The starting design was a 125-residue nanobody, modelled against a PE domain-containing protein from Saccharothrix, where it lay across a largely helical surface. All the structures and binding effects I describe were computed, and none was measured.

The target sequence was: MSDIQLTIDDLHGMLDSHRSLHDDLTETNEQSRLLAQVRPPMPDPATTSFVTAACQAGRAYLDSVETTRQELQTRIAELRASIEQYRKTEQATTDTFKG

The nanobody began as: QVQLQESGGGLVQAGGSLRLSCAASGHTSSINAVGWFRQAPGKEREFVGAILVRSGIASYADSVKDRFTISRDNAKNTVYLEMNNLKPEDTAVYYCAALVVTRYSESGSEIDIYWGQGTQVTVSS

I number each chain sequentially, without an antibody numbering scheme. At the centre, the target's Phe50 was surrounded by the binder's Ala33, Phe37, Phe47, Ala50 and Leu99. To one side, CDR2 reached the target's Asp24, Thr28 and Tyr61. To the other, CDR3 ran along the target's Leu34, Gln37 and Val38. Each new design was made from the best so far, which I call the working design, and compared with it.

The first mutation was L99I, in CDR3, and it did not appreciably alter predicted binding. Isoleucine rested against the target's Phe50 and Val51 just as leucine had, although the binder's Ala33 lost touch with Phe50. One branched hydrocarbon apparently stood in for another, and leucine stayed.

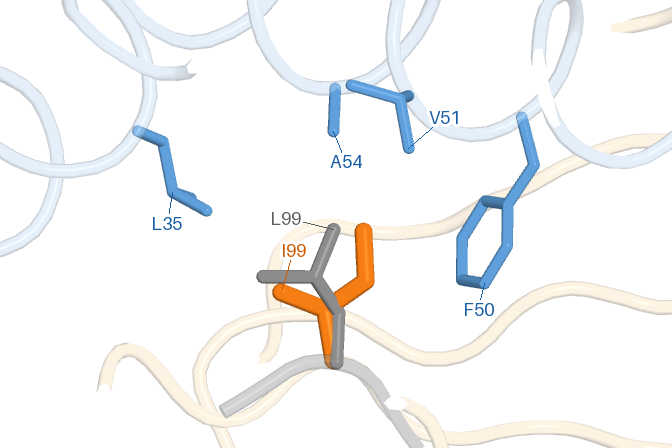
L99I beside the target's Leu35, Phe50, Val51 and Ala54, with the old side chain gray, the new one orange and target residues blue. In every panel, a dashed line is a polar contact in that particular model; a bond that most other predictions lack is treated as absent in the text.

Where A33L was made, in CDR1, the computed affinity fell steeply. The binder's alanine had sat against the target's Phe50, and with leucine there the model found no convincing placement for the nanobody. I infer that there was room for a methyl group and little more.

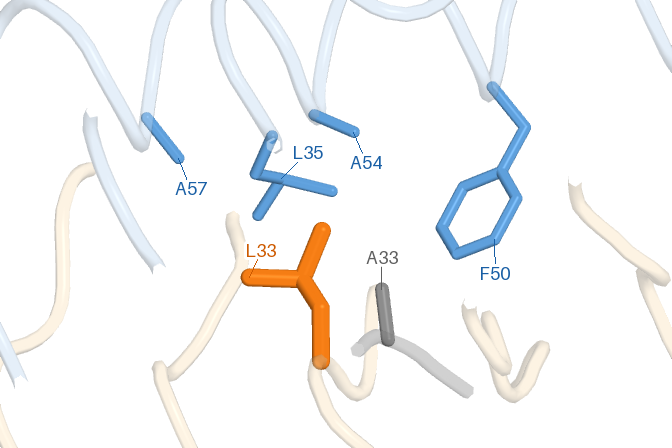
A33L with the target's Leu35, Phe50, Ala54 and Ala57.

Following G35F, also in CDR1, predicted binding was greatly reduced. The binder's Gly35 had only grazed the target's Phe50, and the variant had no reliable binding mode. An aromatic partner for Phe50 sounds attractive, but the absence of a side chain may have been what left room for the target's ring.

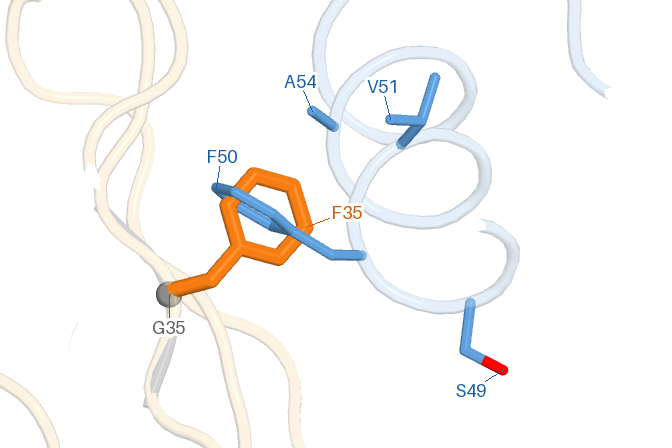
G35F, laid onto the earlier pose, with the target's Ser49, Phe50, Val51 and Ala54.

The next design combined G35Y with G108R in CDR3, and it sharply reduced modelled binding. The two glycines had brushed the target's Phe50 and Gln37, respectively, and the new complex could not be placed with confidence. Given the phenylalanine result, I suspect the ring at position 35, though arginine may have contributed.

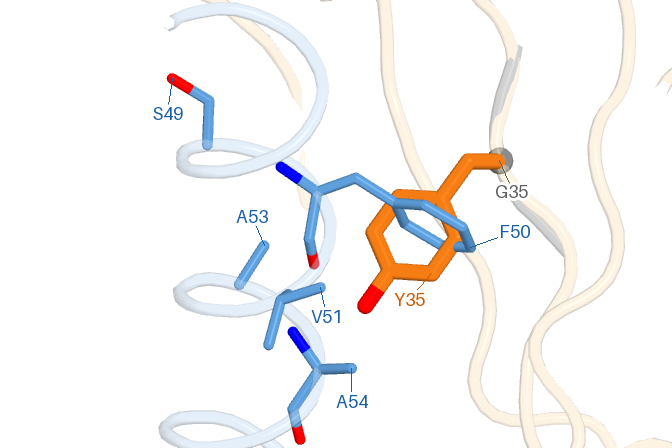
G35Y, laid onto the earlier pose, with the target's Ser49, Phe50, Val51, Ala53 and Ala54.

With L99M, the predicted affinity was preserved. The flexible methionine kept leucine's contacts with the target's Phe50 and Val51 and also reached Ala54. This hydrophobic site seemed to accept several shapes, but the extra contact brought no clear benefit, so the starting sequence remained the working design.

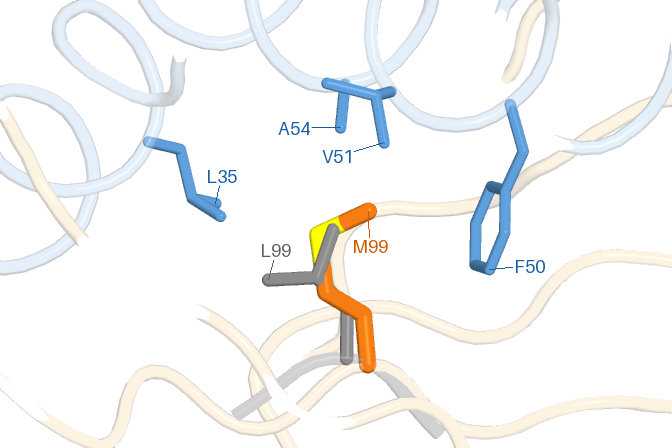
L99M among the target's Leu35, Phe50, Val51 and Ala54.

Following S55D, in CDR2, computed binding was much weaker. The binder's serine had leaned on the target's Tyr61, while the aspartate variant yielded no trustworthy complex. A charged group is costly to strip of water, and this snug spot may have offered nothing in return.

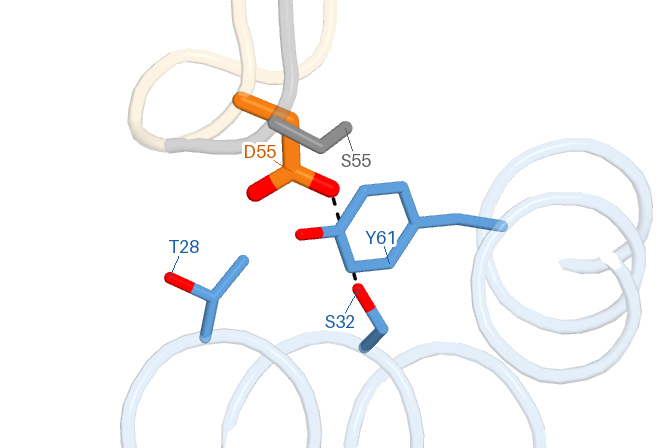
S55D near the target's Thr28, Ser32 and Tyr61.

In the same loop, L52G reduced predicted binding. Leucine had bridged the target's Leu35, Ala54 and Ala57, whereas glycine kept only a faint touch on Ala57. Nearby contacts shifted as well: the binder's Arg54 lost its salt bridge to the target's Asp24 and gained a hydrogen bond to Gln31. The rearrangement apparently could not make up for the missing hydrophobic side chain.

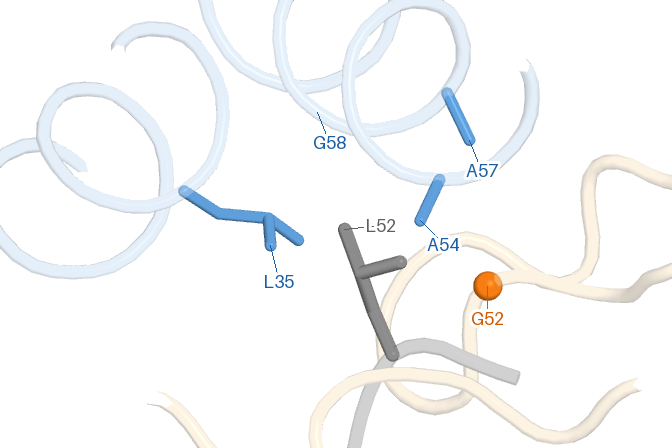
L52G with the target's Leu35, Ala54, Ala57 and Gly58.

Where Y104H was made, in CDR3, the modelled affinity held steady. Tyrosine had lain against the target's Leu34 and Gln37, and the smaller histidine retained only Leu34. That contact with Gln37 therefore looked dispensable, though dropping it gained nothing.

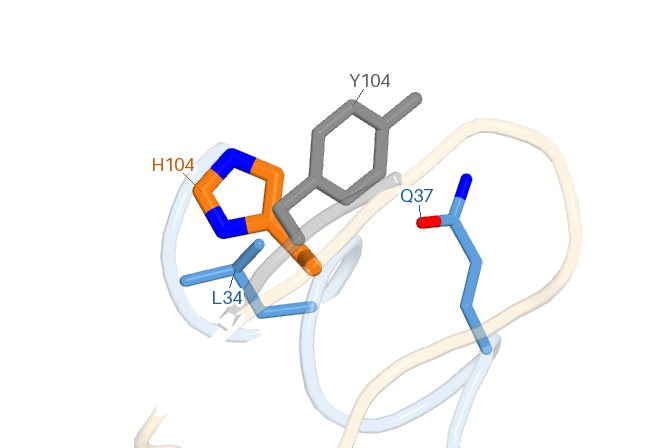
Y104H beside the target's Leu34 and Gln37.

Following S109P, further along CDR3, predicted binding was essentially unaltered. Serine had hydrogen-bonded to the backbone of the target's Leu34 and Gln37. Proline, with neither a hydroxyl nor a backbone NH, lost those bonds but nestled against Leu34, Gln37 and Val38, while the binder's Ile111 reached the target's Val51. Nonpolar contact may have offset the lost bonds. Serine was retained.

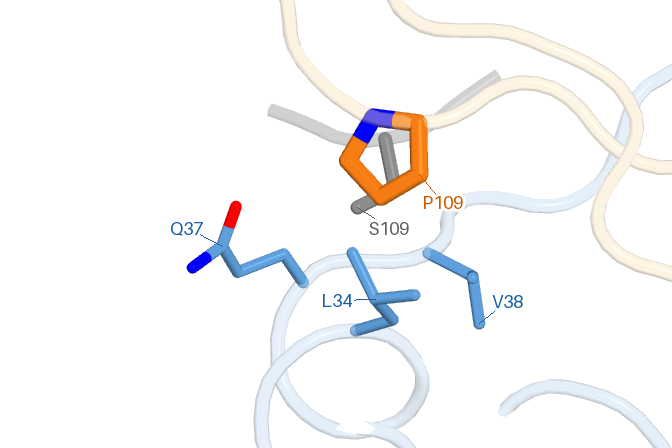
S109P with the target's Leu34, Gln37 and Val38.

The mutation Y104L did not noticeably change computed binding. Like histidine, leucine met the target's Leu34 and let go of Gln37. An aromatic ring did not seem necessary here, and the working design was still the original.

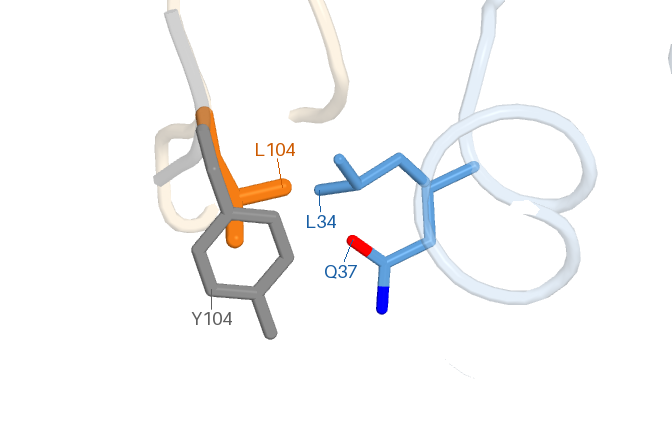
Y104L next to the target's Leu34 and Gln37.

Where G35P and S109R were made together, the predicted affinity dropped a long way. With no dependable structure, I cannot say what became of the glycine's light contact with the target's Phe50 or the serine's bonds to Leu34 and Gln37. Proline could have distorted the strand at position 35, or arginine could have crowded the CDR3 contact.

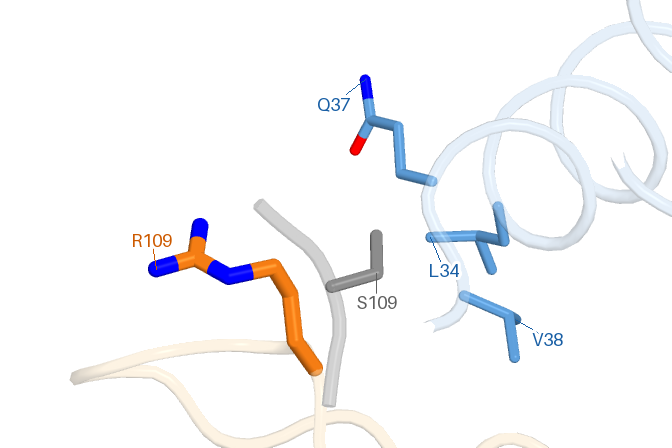
S109R, from the design also carrying G35P, with the target's Leu34, Gln37 and Val38.

Following V53T and S59P, both in CDR2, modelled binding was enhanced. Valine had made no lasting contact, but threonine, similar in shape and bearing a hydroxyl, hydrogen-bonded to the target's Gln31. Proline settled against the target's Ala53, which serine had only skimmed. The binder's Arg54 also gained a backbone hydrogen bond to Gln31, while its Asn32 lost a bond to that residue and its Ser109 lost one to the target's Leu34. Either mutation could have supplied the gain, and both went into the new working design.

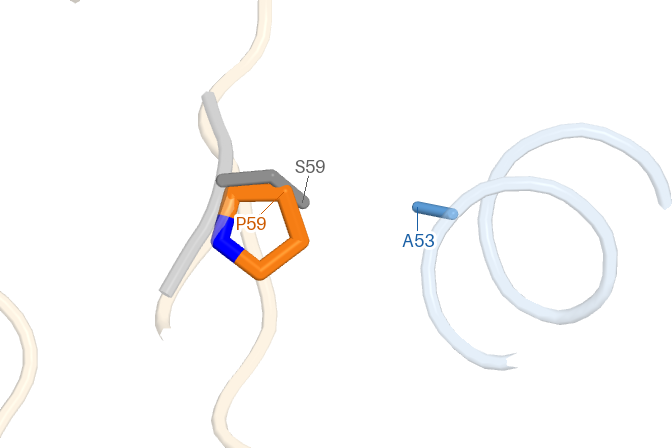
S59P, from the design also carrying V53T, against the target's Ala53.

On that background, S55R with S109V severely reduced predicted binding. The serines had contacted the target's Tyr61 and its Gln37 and Val38, respectively, and the model could not settle on a complex without them. Since aspartate at position 55 had also fared badly, I suspect that site disliked added bulk or charge of either sign, but this pair did not isolate it.

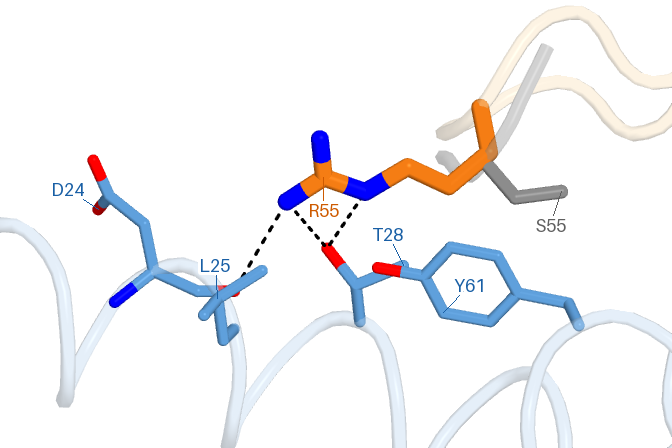
S55R, from the design also carrying S109V, near the target's Asp24, Leu25, Thr28 and Tyr61.

Where I111S was made, in CDR3, the computed affinity climbed. Isoleucine had pressed against the target's Val38 and Met42, and serine traded those contacts for a hydrogen bond to the backbone of Arg39. The binder's Ser109 gained a backbone-to-backbone bond with Arg39 too, and its Ile113 now met the target's Pro41 and Thr47. My reading is that the smaller, polar residue let CDR3 lie more closely along this target loop. This became the working design.

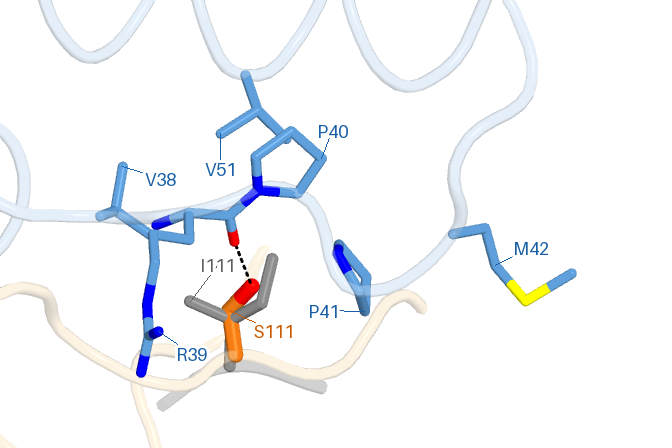
I111S along the target's Val38, Arg39, Pro40, Pro41 and Met42.

Following E106F and D112Y, both in CDR3, predicted binding was drastically reduced. The binder's glutamate and aspartate had been at the fringe, scarcely meeting the target's Gln37 and Pro41, and the variant's placement was uncertain. Such slight contacts do not explain the loss. Replacing the acids with aromatic rings may have changed the loop's shape.

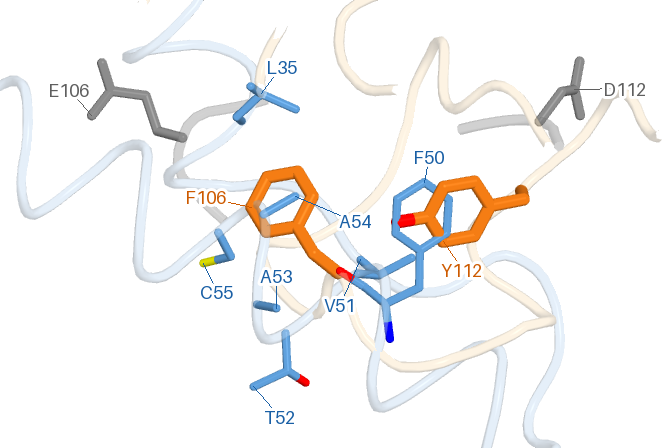
E106F and D112Y, laid onto the earlier pose, with target residues including Leu35, Phe50, Val51 and Ala54.

The pair Y104F and G108E lowered modelled binding. Phenylalanine lost tyrosine's hold on the target's Leu34 and Gln37, while glutamate, like glycine, only brushed Gln37 and Arg39. The binder's Arg103 gained a salt bridge to the target's Glu30, but its Ser111 lost the bond to Arg39, and its Leu99 and Ile113 left the target's Val51 and Pro41. The wider shift in CDR3 may have been the cost, though I cannot assign it to either mutation.

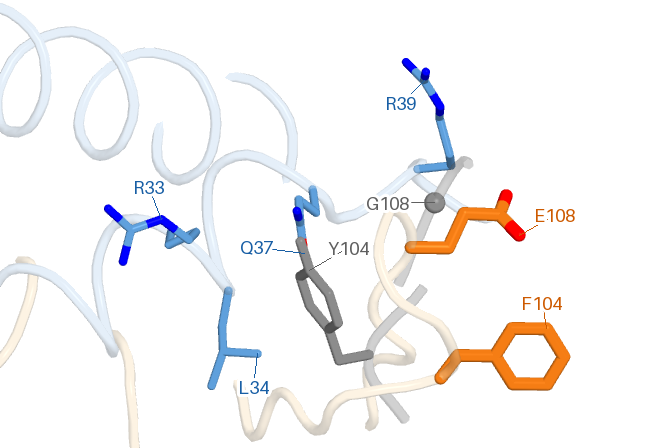
Y104F and G108E with the target's Arg33, Leu34, Gln37 and Arg39.

Where G108S and S109L were made, the predicted affinity was preserved. The new Ser108 made no steady contact, and Leu109 touched the target's Gln37 without the earlier backbone bonds to Gln37 and Arg39. The binder's Arg103 took over from Val101 and Tyr104 against the target's Leu34 and hydrogen-bonded to Gln37, which may have compensated. Neither mutation was kept.

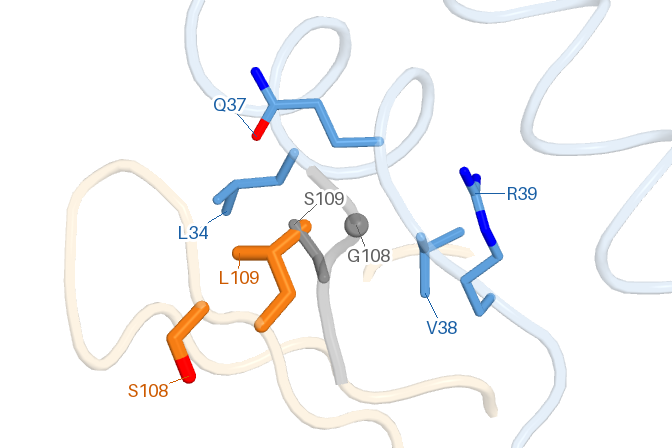
S109L and G108S beside the target's Leu34, Gln37, Val38 and Arg39.

Following G108Y and S109T, computed binding was about the same. Tyrosine lay against the target's Arg39, which glycine had hardly reached, and made a backbone hydrogen bond to Gln37. Threonine kept serine's backbone bonds and added bonds to the target's Gln37 and the backbone of Leu34. The contacts do not explain why this richer network brought no gain, and the working design stood.

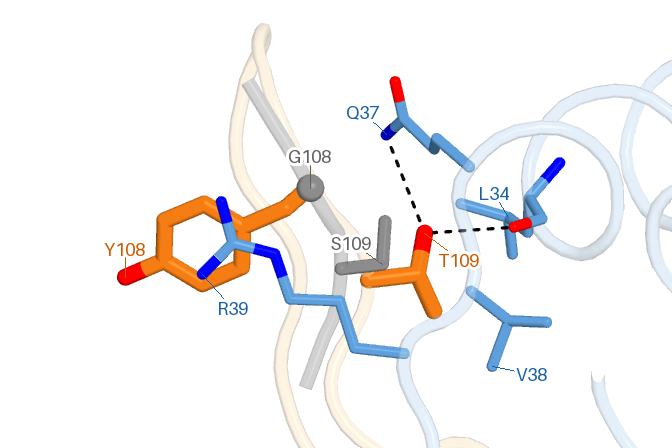
S109T and G108Y with the target's Leu34, Gln37, Val38 and Arg39.

Together, Y104G and S109V left predicted binding largely unchanged. Glycine gave up tyrosine's contacts with the target's Leu34 and Gln37. Valine lacked serine's backbone bonds but lay against Leu34, Gln37 and Val38, and the binder's Arg103 also reached Leu34, perhaps filling in. Valine's acceptability here strengthened my suspicion of S55R in the earlier pair, although the backgrounds differed.

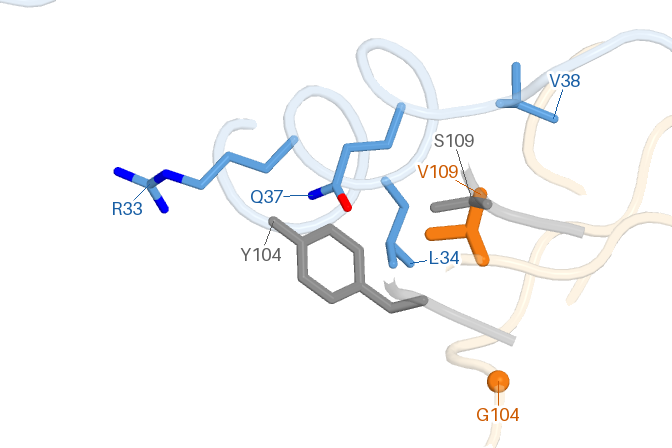
S109V and Y104G near the target's Arg33, Leu34, Gln37 and Val38.

The best design overall carried V53T, S59P and I111S. It was predicted to bind far better than the starting nanobody, with moderate confidence in the modelled interface.

Its sequence was: QVQLQESGGGLVQAGGSLRLSCAASGHTSSINAVGWFRQAPGKEREFVGAILTRSGIAPYADSVKDRFTISRDNAKNTVYLEMNNLKPEDTAVYYCAALVVTRYSESGSESDIYWGQGTQVTVSS

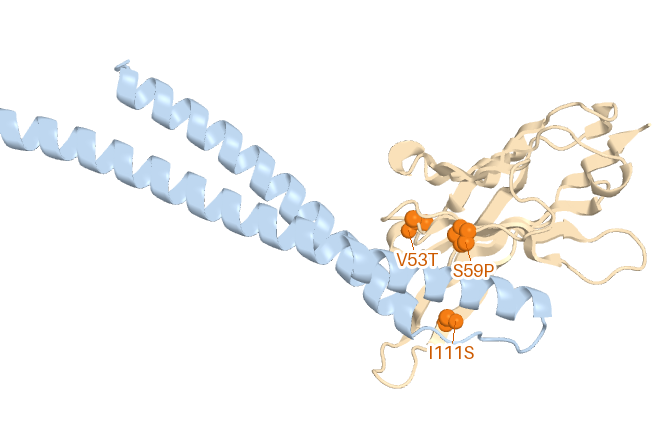
The final complex, with the target pale blue, the binder pale orange and the side chains changed from the start shown as orange spheres.

So what did this target want from a binder? The predictions favored a close hydrophobic fit around the target's Phe50, supplied by the binder's Phe37, Phe47 and Ala50, with leucine, isoleucine or methionine at position 99. They favored keeping the binder's Ala33 and Gly35 small, presumably to leave that ring room.

In CDR2, they favored Leu52 across the target's Leu35, Ala54 and Ala57, and a small, uncharged Ser55 beside the target's Tyr61. The binder's Thr53 and Pro59 helped as a pair, offering a hydroxyl to the target's Gln31 and a nonpolar ring to its Ala53. The binder's Arg54, never varied, ended in a salt bridge with the target's Glu27.

In CDR3, they favored a small hydrogen-bonding residue at position 111, facing the backbone of the target's Arg39, with the binder's Ile113 against the target's Pro41, Thr47 and Phe50. Positions 104, 108 and 109 accepted several side chains without improving, although Y104F with G108E was unfavorable. Above all, the predictions argued against bulk at binder positions 33 and 35, stripping the side chain from 52, adding charge at 55, and replacing the acids at 106 and 112 together with aromatic rings.